# A nanobody against the fission yeast protein C17G9.12c

The target was the CTO1 family protein C17G9.12c from Schizosaccharomyces pombe.

Target sequence: MLYIVDFDETITTYDTIHLLAEAVNKPEEWSVISDKYWQEYLAWREALPHSTTLTSYLPLLGGSRYLEEASIKRIEKSQYFSGLSEGALDNIVQLITLRAGFVEFINALVPDLRVSKTIFHVLSVNWSARVIEQTLLHHTDLTADLLCVHANDFDFDTSTNTTNGRILARNASSLLMNSTDKVREFRRIVQTDAVSSPLNVVYIGDSPTDFGCLQISPISILMRSNQKYYDILSRFEDVQLVDISEFPVQKAVPGKKIIYTCSDWCAIQKAFLA

Starting nanobody: QWQLVESGGGLVQAGGSLRLSCTASGFTFSNYAMGWYRQTAGNEREWVAFIGTAGDTTYADSVKGRFTISRDNAKNTVYLQMNSLKPEDTAVYYCATHRYYGYGSYFDYWGQGTPVTVSS

The two are predicted to dock like this:
């Protein structure tokens, strides 16, 4: 089994990007950046046409690239994330809580990871691959050689051993900012690992940035972090939402993508590792 | 614990006015943008208005020129002044804020809502 998994609100209980901003401790400067993003996002969202299928919805989500890129550029230009030490980033790990059942699931997977019978990747639009890695290494039996994180990361100034204010791609061909970027990297991961092994691919995510990967993955799981994302998918004529307890469905409805749903990792473990 | 509590809803005749209030607690109100949303039965919540921390405002096209969002940081309160009300404005009105910086997310903290009915 090749697992490709979102981080924020899929592995973690809550979004963690705001913790990165709080570690800088300049809340008034951050509010200016955040306000501009939300103004642009709301204007873009208001202009979106109605969509009855996931297939027609996904290109519309891709149209967000310019506002997401403009947000990153504003952050870099302001130097908001300049001057963070590795220790400051590692302290964020202490504030992160994991979704119920994840530690048990991943620790049960470790023996198969060590013999390459299964493979585990994180695919995220997060800004700190370091915080993702340290969170997983701190809370689980994972070792660095068993984990691959595809995300953005802070760049470091080697003369000061602190962040230089830039956000760069890590284990990805370019910045990961939206659903289209995640699909690009999902395909790259599958092509690399599918050449070396006939593994089934599972994608697990929670939000619109995951919807592209949920459509194309052979096995797709929506972590129910928020009822509004479930509701969006439930209205699409080309989607069938199925509780993970019914895995595997024997007969798919023609023309519909099956996306399994769950609320925690205990349900995934029962379905896949029982 | 973050809380948002709406008030000021009620029954009003078409062409009338209402002022909604939303009081916030549990966070530093002045550091967060605020919004108003509305929902009719069987439909998704619809964005109505936005106000930033510096007081910049943006409105949905359906309410431009009729509704005004404002904030009083000293009272931890956001307001929606609704003028020239139409029956189409009948909905439950929610104030909202964001806690998370999210790709493709909505405002993710909501009050319980206050109902507004506009009669013909």
């Amino acid at each position: 089994m090749l697992y490709i998994v979102d981080f924020d609100e899929t592995i973690t209980t809550y979004d963690t990007i705001h913790l990165l901003a709080e570690a800088v401790n300049k809340p008034e400067e951050w509010s200016v950046i955040s306000d501009k993003y939300w103004q642009e996002y709301l204007a873009w969202r208001e202009a979106l046409p109605h969509s009855t299928t996931l297939t027609s919805y996904l290109p519309l989500l891709g149209g967000s690239r310019y506002l997401e890129e403009a947000s990153i550029k504003r952050i870099e230009k302001s130097q908001y994330f300049s001057g963070l030490s590795e220790g400051a980033l590692d302290n964020i790990v202490q504030l992160i809580t994991l979704r119920a059942g994840f530690v048990e699931f991943i620790n049960a997977l470790v023996p198969d990871l060590r013999v390459s019978k299964t493979i585990f990747h994180v695919l995220s639009v997060n800004w700190s691959a370091r915080v993702i890695e340290q969170t997983l290494l701190h809370h689980t039996d994972l070792t660095a050689d068993l984990l691959c994180v595809h995300a953005n990361d802070f760049d470091f100034d080697t003369s000061t051993n602190t962040t230089n204010g830039r956000i760069l791609a890590r284990n990805a061909s370019s910045l990961l900012m939206n659903s289209t970027d995640k699909v690009r990297e999902f395909r790259r991961i599958v092509q690399t690992d599918a050449v070396s092994s006939p593994l089934n691919v599972v994608y697990i995510g929670d939000s619109p940035t995951d919807f592209g990967c949920l459509q194309i993955s052979p096995i797709s799981i929506l972590m129910r972090s928020n009822q509004k994302y479930y509701d969006i998918l439930s209205r699409f004529e080309d989607v069938q939402l199925v509780d993970i307890s019914e895995f595997p469905v024997q007969k798919a409805v023609p023309g519909k993508k099956i996306i399994y749903t769950c609320s925690d990792w205990c349900a995934i473990q029962k379905a896949f590792l029982a | 614990q973050w809380q948002l509590v709406e008030s000021g809803g009620g029954l009003v005749q078409a062409g009338g006015s209402l002022r909604l209030s939303c009081t916030a607690s549990g966070f530093t109100f002045s550091n967060y943008a605020m919004g108003w949303y509305r929902q009719t039965a069987g439909n998704e919540r619809e964005w109505v208005a936005f106000i930033g921390t510096a007081g910049d405002t943006t409105y949905a096209d359906s309410v431009k020129g009729r509704f005004t969002i404002s904030r009083d940081n000293a009272k931890n309160t956001v307001y929606l002044q609704m003028n020239s009300l139409k029956p189409e404005d009948t909905a439950v009105y929610y104030c909202a804020t964001h806690r998370y910086y999210g790709y493709g997310s909505y405002f993710d903290y909501w009050g319980q809502g206050t109902p507004v009915t506009v009669s013909s």

The site was largely helical, mixing aromatic target residues such as Trp30, Tyr37 and Trp38 with acidic ones such as Asp35 and Glu68. Target loops supplied Asp15, Val125, Trp127 and Met177. Numbering runs sequentially along each chain and follows no antibody scheme.

All structures were computed, and every outcome is a prediction from scoring a modelled interface, not a measurement. Each trial altered the best design so far, called the reference, mostly in CDR3, the nanobody's third binding loop.

## Trial 1: Arg99 to Ser, Ser105 to Tyr

Changing Arg99 to Ser and Ser105 to Tyr in CDR3 was predicted to diminish binding greatly. Position 99 only grazed the target with either side chain. Tyr105 turned a marginal contact into packing against target Trp38 and Tyr41, with a hydrogen bond to the latter. However, the nanobody shifted and its Tyr103 left target Val125, suggesting that accommodating the ring had costs elsewhere.

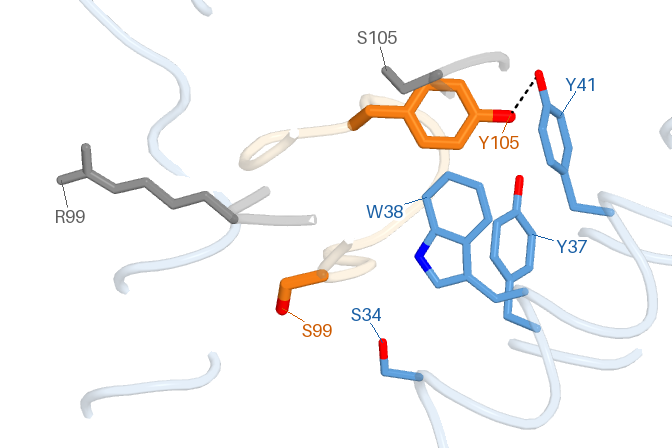
Arg99 to Ser and Ser105 to Tyr near target Ser34, Trp38 and Tyr41, with old side chains gray, new ones orange and target residues blue. Each close-up shows one of several predicted models, with close polar atoms joined by dashes; the text goes by what most predictions agree on, which may be fewer bonds.

## Trial 2: Tyr103 to Ser, Gly104 to Lys

With Tyr103 to Ser and Gly104 to Lys, computed binding probably went down, and the starting design was kept. Tyr103 had rested against target Glu68, Val125, Met177 and Thr209; serine instead hydrogen-bonded to the Met177 backbone. Lys104 formed salt bridges with target Asp6 and Asp206, which may not have repaid the cost of stripping water from these charges.

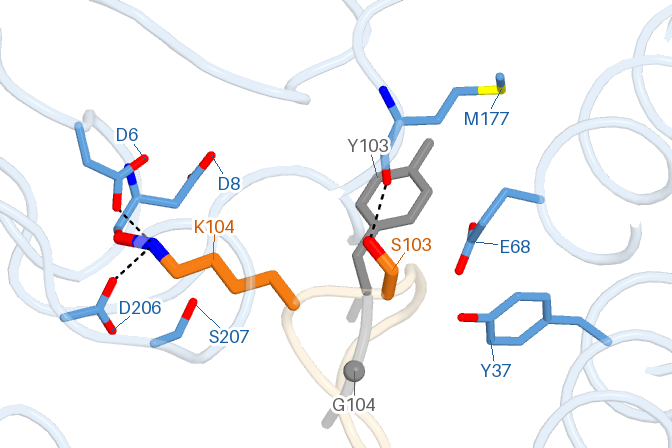
Tyr103 to Ser and Gly104 to Lys near target Asp6, Asp8, Met177 and Asp206.

## Trial 3: Tyr103 to Ser, Phe107 to Glu

Pairing Tyr103 to Ser with Phe107 to Glu improved the modelled interface, and this design became the reference. Ser103 kept only the packing on target Val125, and Glu107 gave up the phenylalanine's contact with target Trp38. Binder Tyr100 replaced Tyr101 against target Trp30. These changes, mostly losses, did not readily explain the gain.

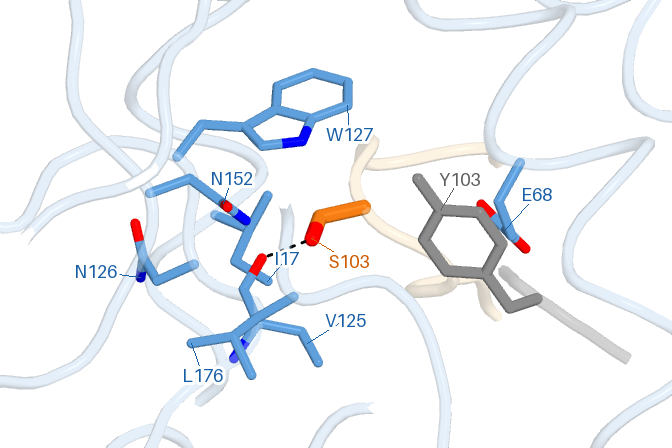
Tyr103 to Ser near target Glu68, Val125 and Trp127.

## Trial 4: Gly104 to Trp, Tyr106 to Ser, Glu107 to Phe

The CDR3 mutations Gly104 to Trp, Tyr106 to Ser and Glu107 to Phe left computed binding about level and were not kept. In a shifted pose, position 104 traded a backbone hydrogen bond to target Glu68 for packing against target Trp44, Arg45, Leu61 and Pro208. Position 106 left target Tyr41 and hydrogen-bonded to target Glu9 and Asn226. Gains and losses apparently cancelled.

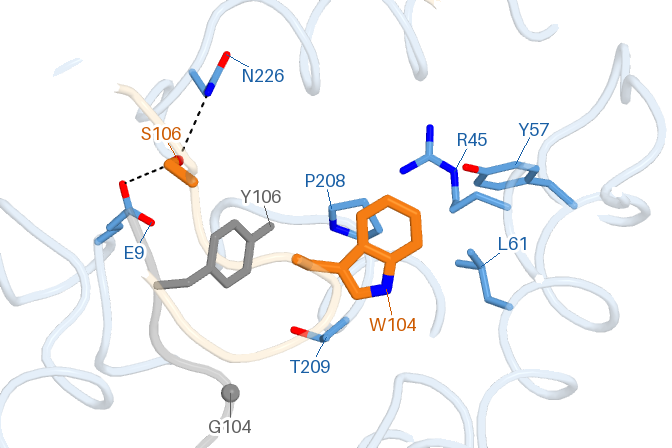
Gly104 to Trp and Tyr106 to Ser near target Glu9, Leu61, Pro208 and Asn226.

## Trial 5: Tyr101 to His, Gly104 to Trp, Glu107 to Phe

A design carrying Tyr101 to His, Gly104 to Trp and Glu107 to Phe was inferior to the reference by the score. His101 hydrogen-bonded to target Asp15 but lost the tyrosine's packing on target His18. Trp104 again reached target Leu61 and Pro208, and Phe107 met target Trp38. Because those two mutations had been tolerated in trial 4, the smaller ring at 101 was a plausible but unproven cause.

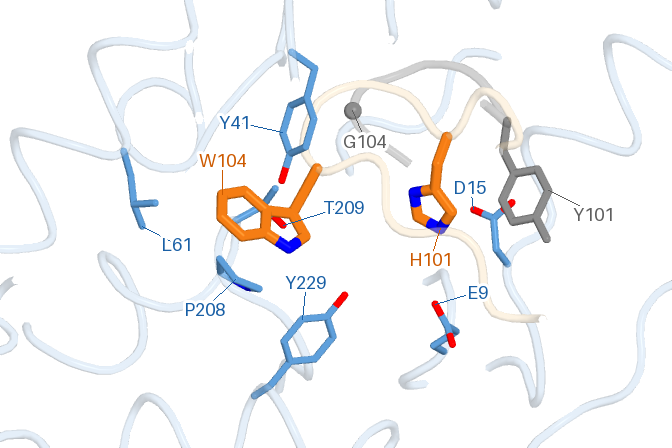
Tyr101 to His and Gly104 to Trp near target Asp15, Leu61, Pro208 and Tyr229.

## Trial 6: Thr97 to Arg, Glu107 to Phe

Thr97 to Arg and Glu107 to Phe, toward opposite ends of CDR3, made little difference to predicted binding. Neither position held a lasting contact with the target before or after, which probably explained the tolerance. The reference stayed.

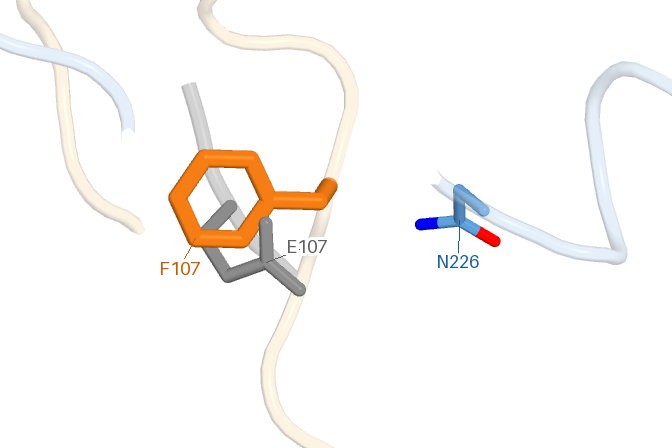
Glu107 to Phe, shown with target Asn226.

## Trial 7: Asp61 to Lys, Tyr101 to Trp, Glu107 to Phe

The framework mutation Asp61 to Lys, with Tyr101 to Trp and Glu107 to Phe, was predicted to boost binding slightly, and all three were carried forward. Tyr101 had lain against target Asp15 and His18; the broader indole covered target His18, Ala21, Glu22 and Trp30. Lys61 gained a backbone hydrogen bond to target Glu46, and its positive charge may have suited that acidic neighbour. Phe107 stayed unengaged. No mutation could be credited alone.

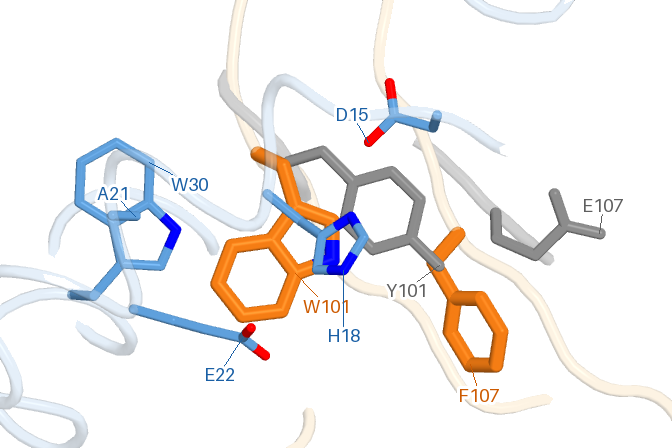
Tyr101 to Trp and Glu107 to Phe, shown with target His18, Ala21, Glu22 and Trp30.

## Trial 8: His98 to Ile, Trp101 to Val, Ser105 to Phe

After His98 to Ile, Trp101 to Val and Ser105 to Phe, the modelled interface deteriorated sharply, and the set was discarded. Ile98 still met target Trp38, but Val101 exchanged the indole's broad helical contact for target Asp15 alone. Ser105 had hydrogen-bonded to that aspartate and touched target Ile17; Phe105 instead lay against target Leu61, Pro208, Thr209 and Tyr229. As in trial 1, a ring at 105 accompanied a displaced pose, suggesting that bulk there was unsuitable.

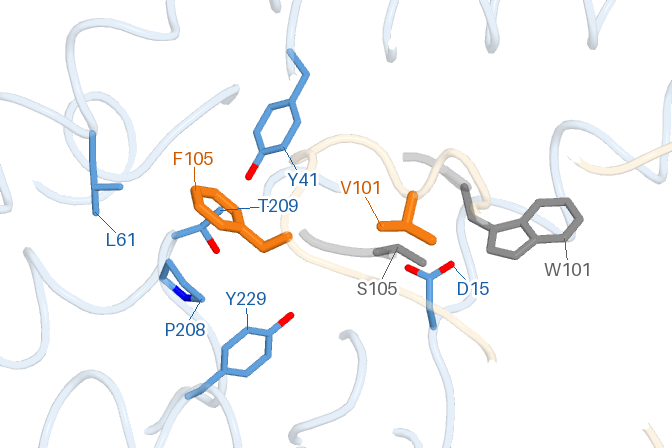
Trp101 to Val and Ser105 to Phe near target Asp15, Leu61, Pro208 and Tyr229.

## Trial 9: Gly35 to Ser, Trp101 to Tyr, Ser103 to Pro, Tyr106 to His, Phe107 to Tyr

Gly35 to Ser in CDR1 came with Trp101 to Tyr, Ser103 to Pro, Tyr106 to His and Phe107 to Tyr in CDR3. Computed binding went up slightly, giving a new reference.

Pro103 extended the serine's contact with target Val125 to target Glu68, Trp127 and Met177, its compact ring plausibly suiting this largely nonpolar patch. His106 kept target Trp38, added target Tyr37 and Tyr41, and hydrogen-bonded to Tyr37. Tyr101 retained most of the tryptophan's partners, while Ser35 and Tyr107 merely brushed the target. The individual contributions remained unresolved.

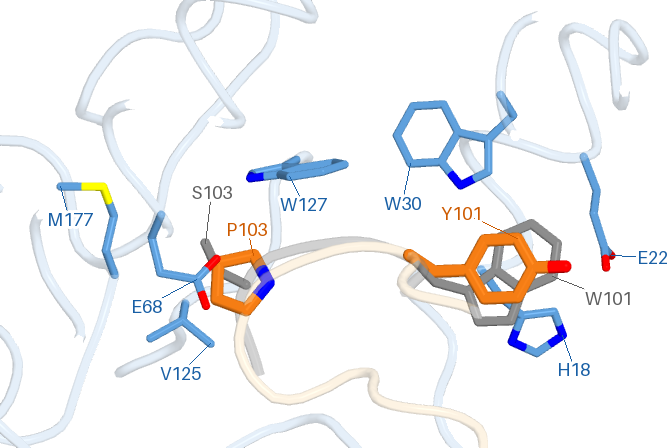
Trp101 to Tyr and Ser103 to Pro near target His18, Trp30, Val125, Trp127 and Met177.

## Trial 10: Tyr107 to Phe

On its own, Tyr107 to Phe was predicted to improve binding slightly and was adopted. The tyrosine had skimmed target Trp38, whereas phenylalanine made no persistent contact. Binder Tyr100 gained packing on target Trp127, although binder Thr53 lost it on target Ser31. Removing the hydroxyl probably acted indirectly, through the way the loop settled.

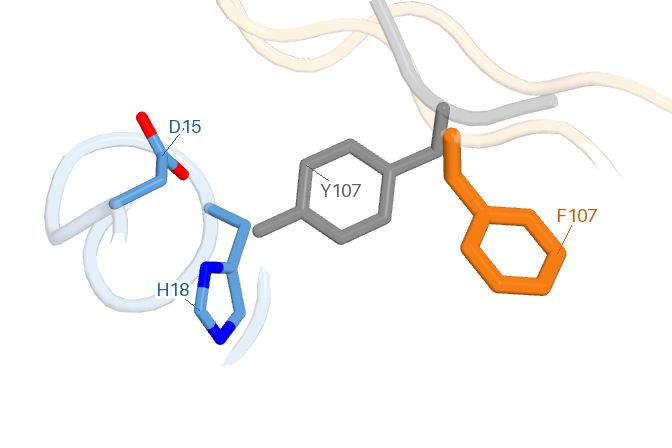
Tyr107 to Phe, shown with target Asp15 and His18.

## Trial 11: Ser35 to Ala, Phe107 to Tyr, Tyr109 to Leu

Together, Ser35 to Ala, Phe107 to Tyr and Tyr109 to Leu scored about the same as the reference, which was retained. None of the new side chains engaged the target. Binder His106 lost its hold on target Tyr37, perhaps offset by a salt bridge from binder Glu44 to target Arg45 and a hydrogen bond from binder Asp56 to target Gln39.

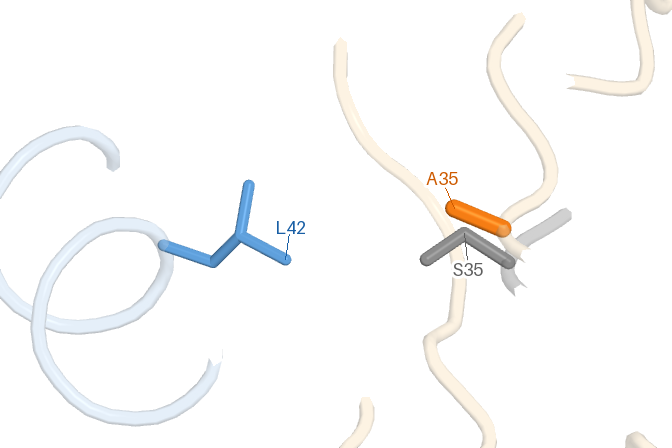
Ser35 to Ala, shown with target Leu42.

## Trial 12: Arg99 to Ile, His106 to Ile

With Arg99 to Ile and His106 to Ile, predicted binding was essentially unchanged, and neither was kept. The arginine's hydrogen bonds to target Ser31 and the target Pro27 backbone gave way to one from the Ile99 backbone to target Trp38. Ile106 lost the hydrogen bond to target Tyr37 but still lay against that ring and target Trp38 and Tyr41. Covering this aromatic patch may have mattered more than bonding to it.

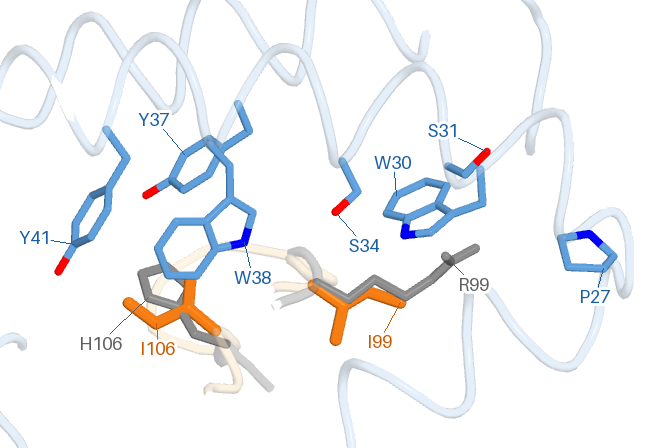
Arg99 to Ile and His106 to Ile near target Pro27, Ser31, Tyr37, Trp38 and Tyr41.

## Trial 13: Tyr109 to His

Tyr109 to His, at the end of CDR3, was predicted to impair binding slightly and was dropped. Neither residue contacted the target consistently. Elsewhere, binder Tyr100 left target Trp127, and target Glu46 lost its bond to binder Lys61 while coming close to the binder's own Glu46. The tyrosine may therefore have helped indirectly to position the binding surface.

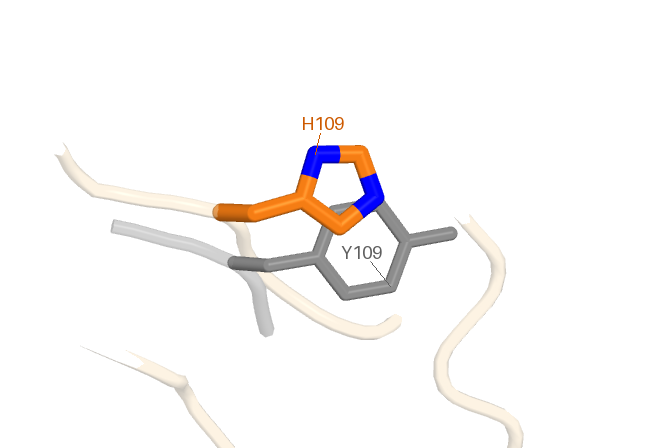
Tyr109 to His, with no target residue near enough to draw.

## Trial 14: Phe107 to Tyr, Tyr109 to His

When Phe107 to Tyr joined Tyr109 to His, computed binding went down, and the reference stood. Both positions remained unengaged, but binder Tyr100 lost its hydrogen bond to target Glu68, and binder Arg99 moved from target Pro27 and Ser31 to target Glu22 and Trp38. Each mutation had been slightly unfavourable alone, so their indirect costs may have accumulated.

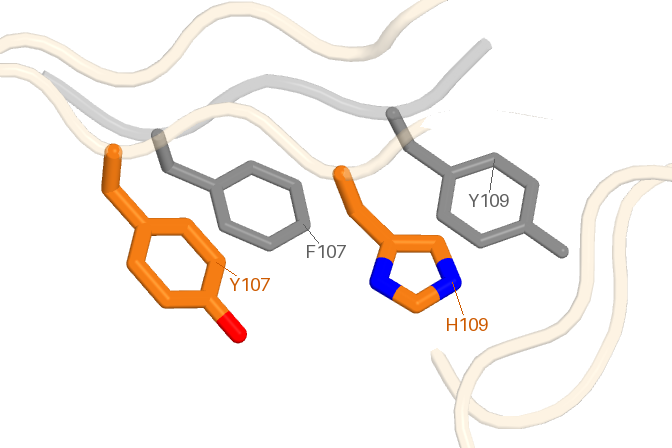
Phe107 to Tyr and Tyr109 to His, with no target residue near enough to draw.

## The resulting design and the target's preferences

The best design came from trial 10. It was far superior to the start by the score, and its interface was predicted with confidence. Its net mutations were Gly35 to Ser, Asp61 to Lys, Tyr103 to Pro and Tyr106 to His.

Final nanobody: QWQLVESGGGLVQAGGSLRLSCTASGFTFSNYAMSWYRQTAGNEREWVAFIGTAGDTTYAKSVKGRFTISRDNAKNTVYLQMNSLKPEDTAVYYCATHRYYGPGSHFDYWGQGTPVTVSS

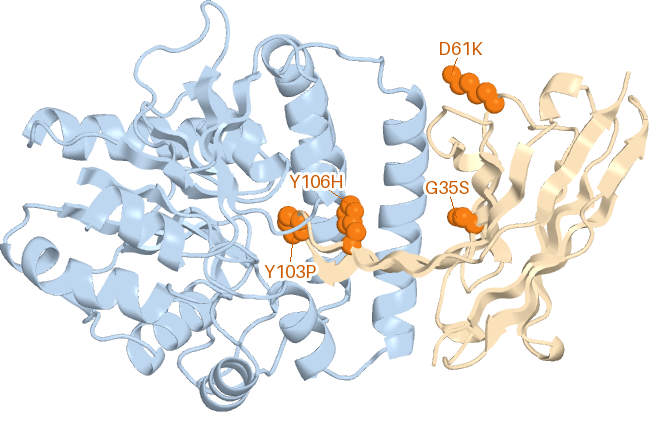
The final complex, with the target pale blue, the binder pale orange and side chains that differ from the start as orange spheres.

The predictions favoured aromatic cover for the target's helices. Binder Trp47, Phe50 and His98 together covered target Trp38 and Leu42, while binder Thr53 and Thr58 hydrogen-bonded to target Asp35 and Gln39. Binder Tyr100, never mutated, sat among target Trp30, Tyr37 and Trp127 and hydrogen-bonded to target Glu68 and Ser71.

Among the varied binder positions, mostly tested in combination, the predictions favoured tyrosine or tryptophan at 101 against target His18 and Trp30, and proline at 103 against target Val125, Trp127 and Met177. Histidine or isoleucine at 106 suited the patch around target Tyr37, and lysine at 61 suited a place beside target Glu46. Phe107 and Tyr109 were preferred to tyrosine and histidine, respectively, despite lacking direct contacts.

The predictions argued against an aromatic replacement for Ser105 or a smaller side chain at 101, and showed no benefit from enlarging Gly104. Designs that reached toward target Leu61 and Pro208 gained new contacts but no predicted binding.